Editing a minibinder against a Streptomyces peptidoglycan-binding domain-containing protein

Target sequence: MRATASAAPAPVLRIGDQGPEVKELQLRLGQLLLYTGDADGVYGKQVEDAVRNYQWSRGITADEPGVYGEATRAHLEAETSQP

Starting binder sequence: SPKEIIKEVVKKLAKKFGKEEFAEEVEEILNNGGTLNDLAKAIVEQLSDEEVEQVIEELAKEAEKHEEEADPLGFSPTYSALKILIKLIEGLKQ

A model of the two together, with the target as the first chain:
Amino acid sequence: MRATASAAPAPVLRIGDQGPEVKELQLRLGQLLLYTGDADGVYGKQVEDAVRNYQWSRGITADEPGVYGEATRAHLEAETSQP
Amino acid sequence: SPKEIIKEVVKKLAKKFGKEEFAEEVEEILNNGGTLNDLAKAIVEQLSDEEVEQVIEELAKEAEKHEEEADPLGFSPTYSALKILIKLIEGLKQ
Repeated sequence: MRATASAAPAPVLRIGDQGPEVKELQLRLGQLLLYTGDADGVYGKQVEDAVRNYQWSRGITADEPGVYGEATRAHLEAETSQP
Repeated sequence: SPKEIIKEVVKKLAKKFGKEEFAEEVEEILNNGGTLNDLAKAIVEQLSDEEVEQVIEELAKEAEKHEEEADPLGFSPTYSALKILIKLIEGLKQ
């Protein structure tokens, strides 16, 4: 279910970003109990912390800590349901 | 659901250890917007090293049940959440 990014690389998301891609991230992190705030589409500190915890728990080192890049996205999408 | 399964495992062990107030805290953490990281911190803070090792062991056994379910159907968020919780506990224990 990642076909929407086929024309360009999927966006890298980081603190300060907003939008439906951030909302999807929040919902996927919620499935794993890593993020429990509102799925409001705002990449705040709580989202950044959840991403950092996920990356650490999965040994993901290819993306910057706390930044939702290509490697982190691939891992998370493979183990969560599309919201 | 990952929340209910984690609650059952951790509460059962807390009662076995005689820490029934902590068993109630586990439910409150997960029902009041706590994350796996919040739960991992509480486990390490409230339980002895030996008790934490038993929690890790039981979480791993529970995860294995969901690994088998995931094989025919793909990934299971419950399996993932259990493995993540174990890693968070292990990281805080060091």

All structures here are computed, and every effect on binding is a prediction drawn from those models, not a measurement.

1. The candidate G34->V/T35->L/L36->F is predicted to be severely damaging. In the starting binder, loop residue G34 grazes target T36, T35 rests against target L34, and L36 in helix 3 lies against target L33 while sharing a backbone hydrogen bond with it. The edited binder has no reliable docked position, so there are no new contacts to compare. Added bulk may disrupt this close backbone approach, but no single edit can be blamed, and the starting sequence remains the working design.

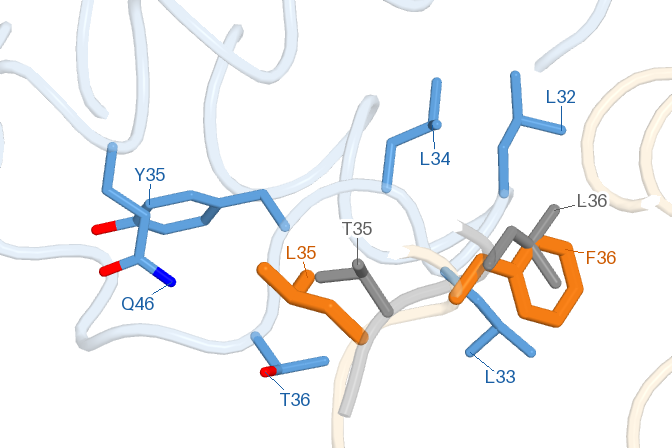
T35->L and L36->F near target L33, L34 and T36, with old side chains in gray, new ones in orange and target residues in blue. Each close-up shows one of several predicted models, with close polar atoms joined by dashes; the text follows the consensus of the predictions, so the two can differ.

2. I84->L is expected to reduce affinity sharply. From helix 5, the binder's I84 sits against target L32, L34, Y54 and S57. Leucine keeps L32, L34 and Y54 but exchanges S57 for R58, and binder L36 picks up target L34. These shifts hardly explain so large a penalty. Since the two side chains are isomers, the site probably distinguishes where the chain branches. Isoleucine stays.

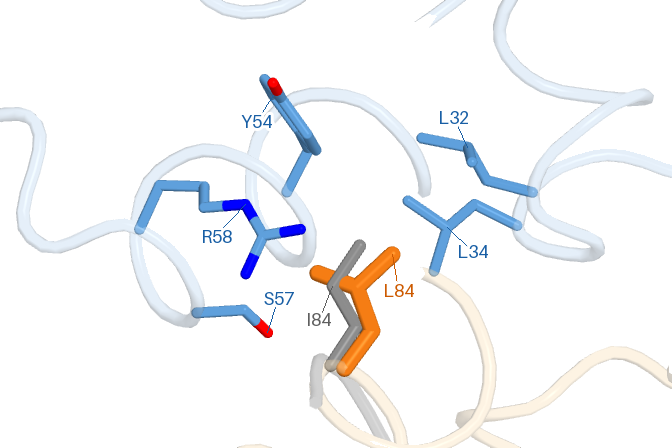
I84->L among target L32, L34, Y54, S57 and R58.

3. L88->F is predicted to be advantageous. Leucine at this helix 5 position only skims target L34, N53 and W56, whereas phenylalanine settles against them and reaches S57. Elsewhere in the binder, P2 gains target L33 and K87 gains W56, while I84 loses L32. The broad, nonpolar ring seems to cover a surface that leucine leaves underused. F88 enters the working design.

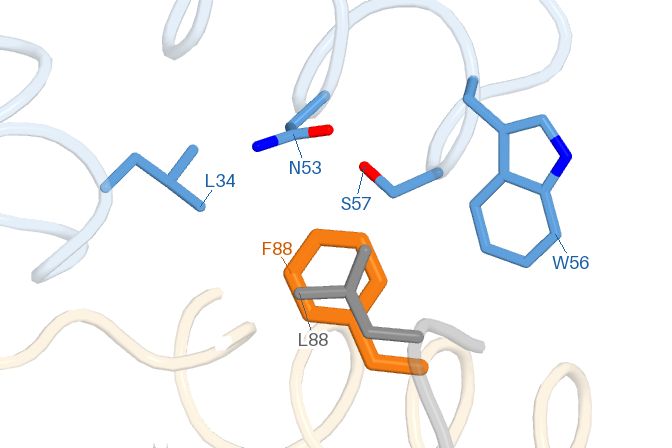
L88->F beside target L34, N53, W56 and S57.

4. With K87->G, expected affinity is essentially unchanged. The binder's lysine, also on helix 5, lies along target W56 and S57; glycine keeps only a faint touch on W56, and binder P2 loses target L33. That the side chain can be removed so cheaply suggests lysine contributes little on balance. The working design keeps K87.

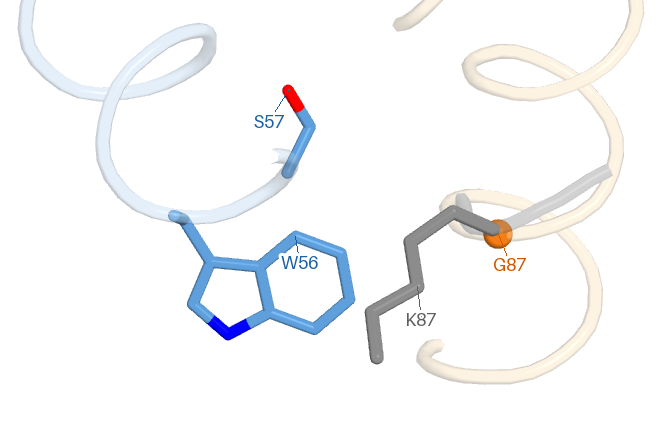
K87->G next to target W56 and S57.

5. The combination K3->Y/G34->S/P77->S is predicted to be damaging. In binder helix 1, tyrosine turns a marginal contact with target L33 into a real one. Serine at 34 stays as peripheral to target T36 as glycine was, and serine at 77, in helix 5, still brushes target Q31, L32 and E79 but no longer T80. The contacts offer no clear cause, and none of the edits is carried forward.

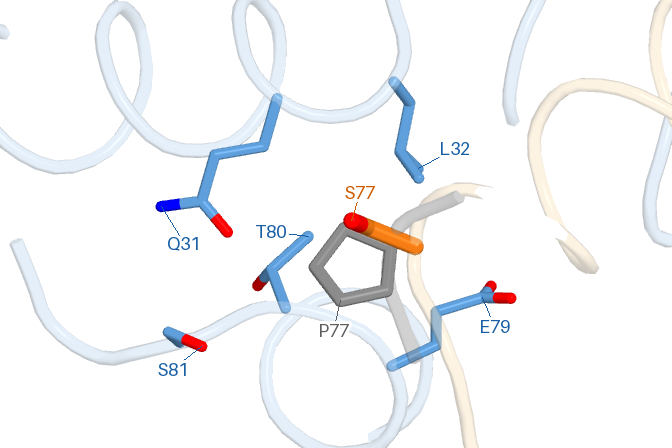
P77->S near target Q31, L32, E79, T80 and S81.

6. A large loss of affinity is expected from F75->V/P77->L/F88->D. Beforehand, binder loop residue F75 covers target A78, E79 and T80, P77 sits at the fringe of the interface, and F88 lies on target L34, N53, W56 and S57. Afterwards, the model cannot place the binder with any certainty. Removing both rings and putting a carboxylate on a partly hydrophobic patch could account for this, though the effects cannot be separated. The candidate is dropped.

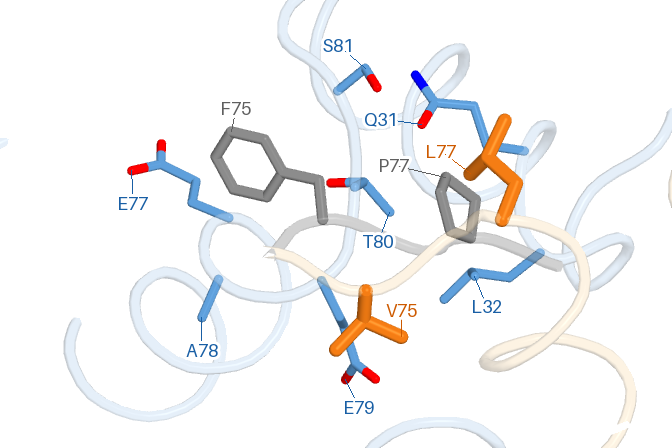
F75->V and P77->L near target Q31, L32 and E77 to S81, with the candidate superposed on the working design's pose.

7. A81->F is predicted to be highly damaging. The binder's small A81, on helix 5, fits against target L32. Phenylalanine touches both L32 and L33, but binder P2 loses target L33 and binder T35 loses target L34. The likely reading is that there is too little room for a ring, which disturbs neighboring parts of the interface. Alanine is retained.

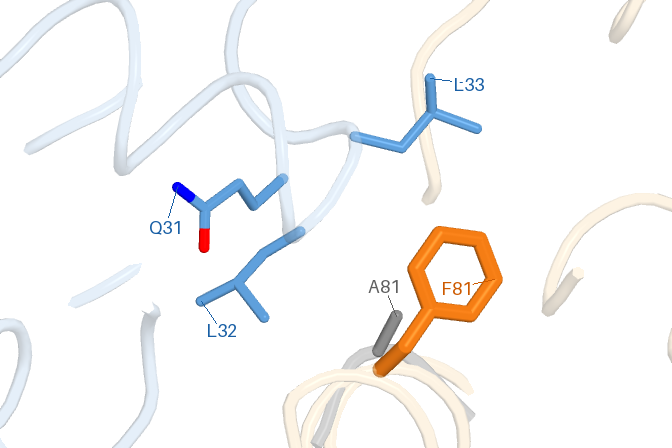
A81->F against target Q31, L32 and L33.

8. For I84->D, the prediction is a steep fall in affinity. Isoleucine in the working design is nestled against target L34, Y54, S57 and R58. Aspartate makes a hydrogen bond to S57 and a salt bridge with R58, but gives up L34 and Y54. Binder N37 meets target N53, and binder K87 bonds to the target's S57 backbone while coming close to the similarly charged R58. The polar gains apparently cannot replace a well-fitted hydrophobic side chain, which leucine also seemed unable to match. I84 remains.

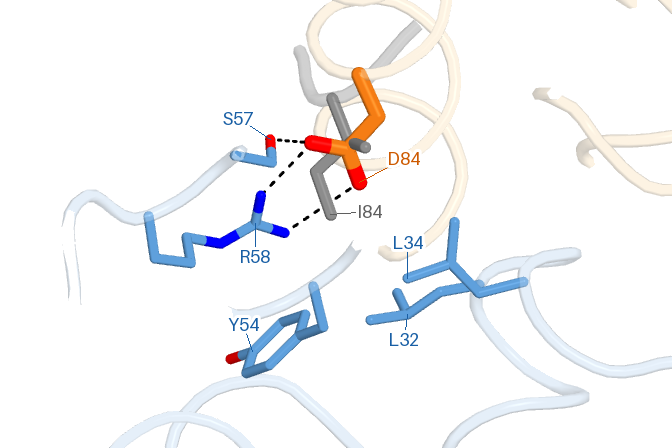
I84->D among target L32, L34, Y54, S57 and R58.

9. L36->I/S76->R/F88->Y is predicted to be strongly damaging. Binder I36 preserves the backbone bond and side-chain contact with target L33 but loses L34, and R76, in a loop, is as marginal to target E79 as serine was. Y88 hydrogen bonds to target N53, including its backbone, and still touches N53 and W56, yet leaves L34 and S57. Binder T35 also loses target L34, and F75 loses E79. The broad retreat from target L34 is a plausible cause, although it cannot be assigned to one edit. The working design is unchanged.

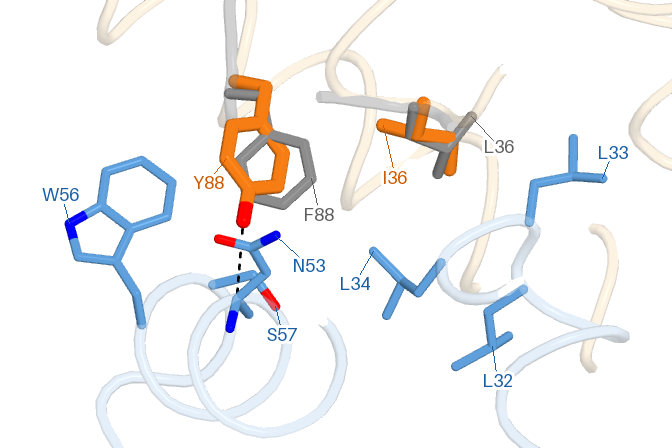
F88->Y and L36->I with target L32, L33, L34, N53, W56 and S57.

10. On its own, K3->Y is expected to reduce affinity. Tyrosine again leans on target L33, which lysine only grazes, while binder P2 loses that same leucine and binder S80 gains a hydrogen bond to target R58. The contacts do not make the reason clear, but this edit alone could account for the decline in candidate 5. K3 is kept.

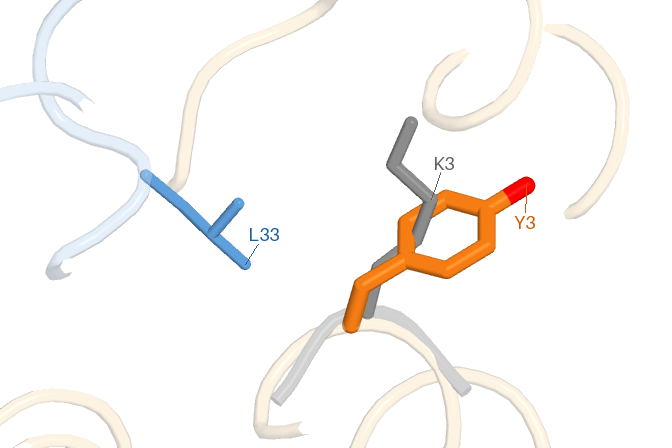
K3->Y beside target L33.

11. S80->D is predicted to be very damaging. Serine, on binder helix 5, touches target E79 and hydrogen bonds to it. Aspartate stays against E79 and forms a salt bridge with target R58, but the hydrogen bond gives way to a close pairing of negative charges. Losing the hydroxyl donor and adding repulsion probably outweigh the bridge, so serine stays.

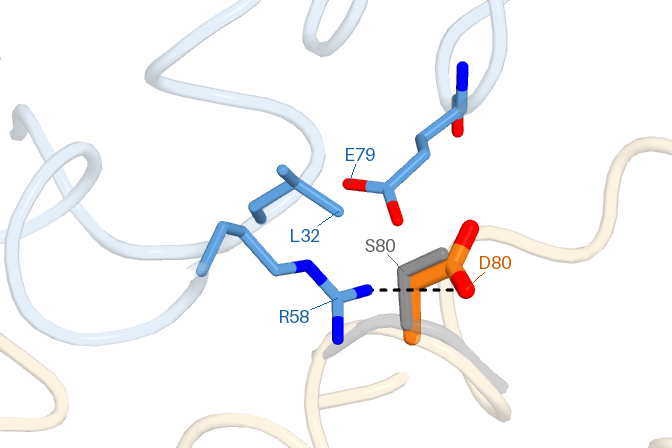
S80->D near target L32, R58 and E79.

12. The edit L36->V is predicted to be tolerated, with no real gain or loss. Valine keeps the binder's backbone bond to target L33 and its contacts with L33 and L34. Further away, binder I84 regains target L32, while F75 loses E79 and T80 and F88 loses S57. A smaller aliphatic side chain seems sufficient here, perhaps because the backbone does much of the work. The working design continues with leucine.

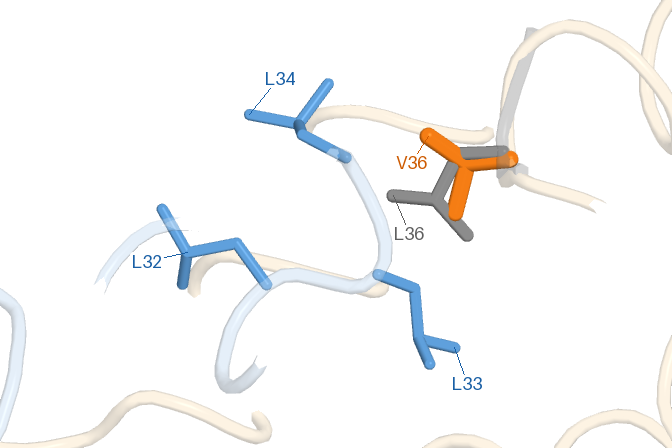
L36->V against target L32, L33 and L34.

13. K87->L is expected to enhance affinity. Where the binder's lysine touches target W56 and S57, leucine touches only S57, and binder F88 loses S57, so added contact is not the explanation. Leucine may help by offering an uncharged, helix-friendly side chain near target R58. Glycine also removed the charge, but without benefit, possibly because it provides neither surface nor helix support. L87 joins the working design.

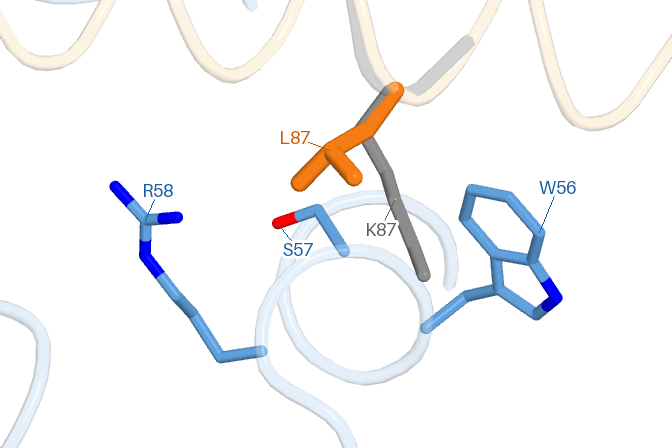
K87->L near target W56, S57 and R58.

14. F75->L leaves predicted affinity about where it is. The binder's phenylalanine rests on target E79 in the working design, and leucine makes only glancing contact with A78 and E79. The ring therefore appears dispensable, at least when leucine replaces it. With nothing gained, F75 is retained.

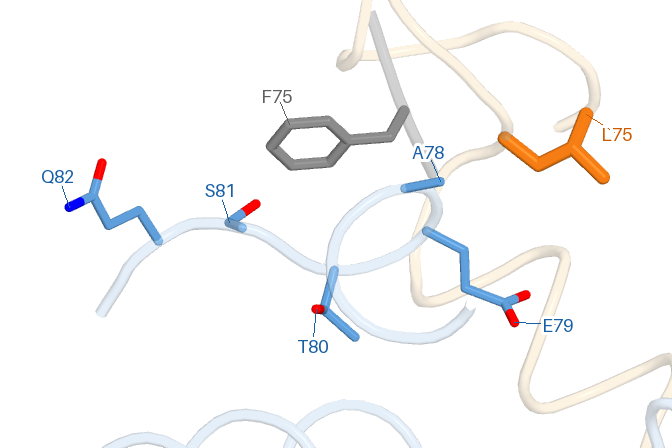
F75->L alongside target A78 to Q82.

15. Together, E21->D/D71->F/G91->R are predicted to be advantageous. Binder positions 21, in helix 2, and 71, in a loop, have no persistent contact with the target before or after. On helix 5, G91 hardly reaches target W56, but arginine lies against it and hydrogen bonds to target N53; binder L87 also gains W56. Arginine suits such a spot, with a long side chain to cover an indole and a polar tip to meet an amide. It is the likeliest contributor, although it is not tested alone. All three edits pass into the working design.

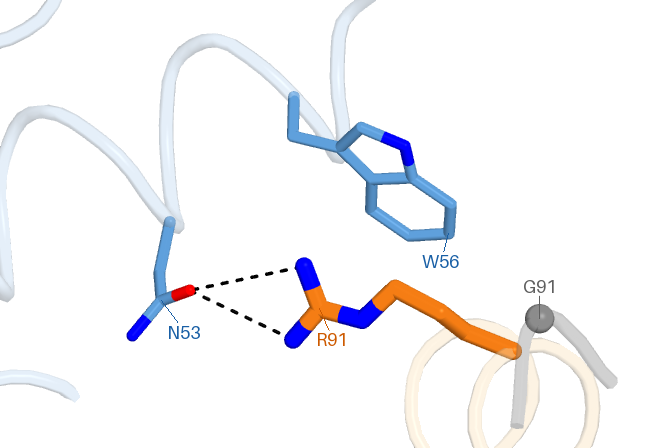
G91->R with target N53 and W56.

16. I84->A/L87->K/F88->L is expected to reduce affinity greatly. Binder A84 loses target L34 and Y54 and only skims S57 and R58. K87 keeps target S57 but not W56, and L88 keeps N53 but not L34 or W56. Binder S80 gains contact with target L32 and E79 and a backbone hydrogen bond to R58, evidently too little to compensate. The edits undo two earlier predicted gains and shrink a central side chain, so the loss is plausibly shared. None is adopted.

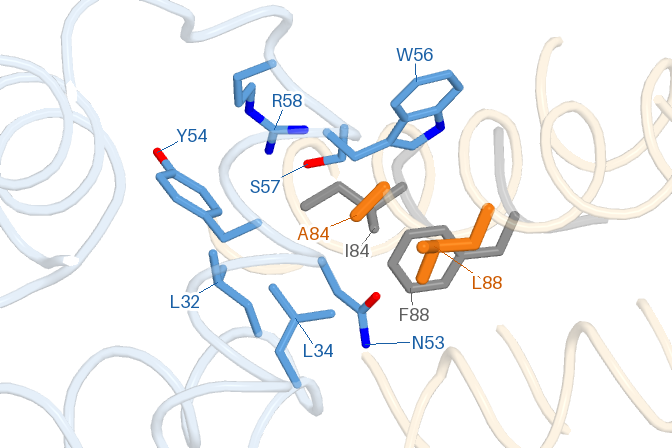
I84->A and F88->L facing target L32, L34, N53, Y54, W56, S57 and R58.

The best design is candidate 15, which differs from the start by E21->D/D71->F/K87->L/L88->F/G91->R. Its interface is modelled with confidence, and its predicted binding is far better than that of the starting binder.

Final binder sequence: SPKEIIKEVVKKLAKKFGKEDFAEEVEEILNNGGTLNDLAKAIVEQLSDEEVEQVIEELAKEAEKHEEEAFPLGFSPTYSALKILILFIERLKQ

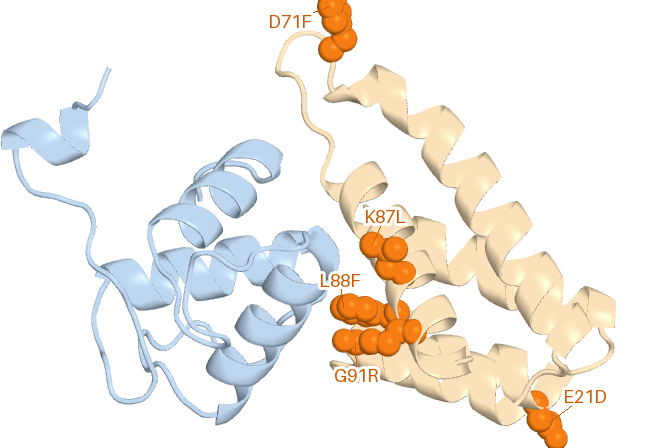
The final complex, with the target in pale blue, the binder in pale orange and side chains that differ from the start as orange spheres.

Against this target, the predictions favor a closely fitted, mostly nonpolar face on binder helix 5. They prefer alanine at 81 against target L32, isoleucine at 84 against target L34, Y54, S57 and R58, leucine at 87 beside target W56 and S57, and phenylalanine at 88 across target L34, N53 and W56. Polar residues fit at either end of this face: serine at 80 bonds to target E79, and arginine at 91, supported only as part of a combined edit, engages target N53 and W56.

A second anchor runs through binder 33 to 36, with backbone hydrogen bonds from G33 to target T36 and from L36 to target L33, and with T35 against target L34. Leucine or valine serves at binder 36, and phenylalanine or leucine at 75. The predictions disfavor adding bulk across 34 to 36 at once, a ring at 81, tyrosine at 3 and even leucine at 84. They also disfavor aspartate at 80 or 84, where a salt bridge to target R58 appears to cost more than it returns.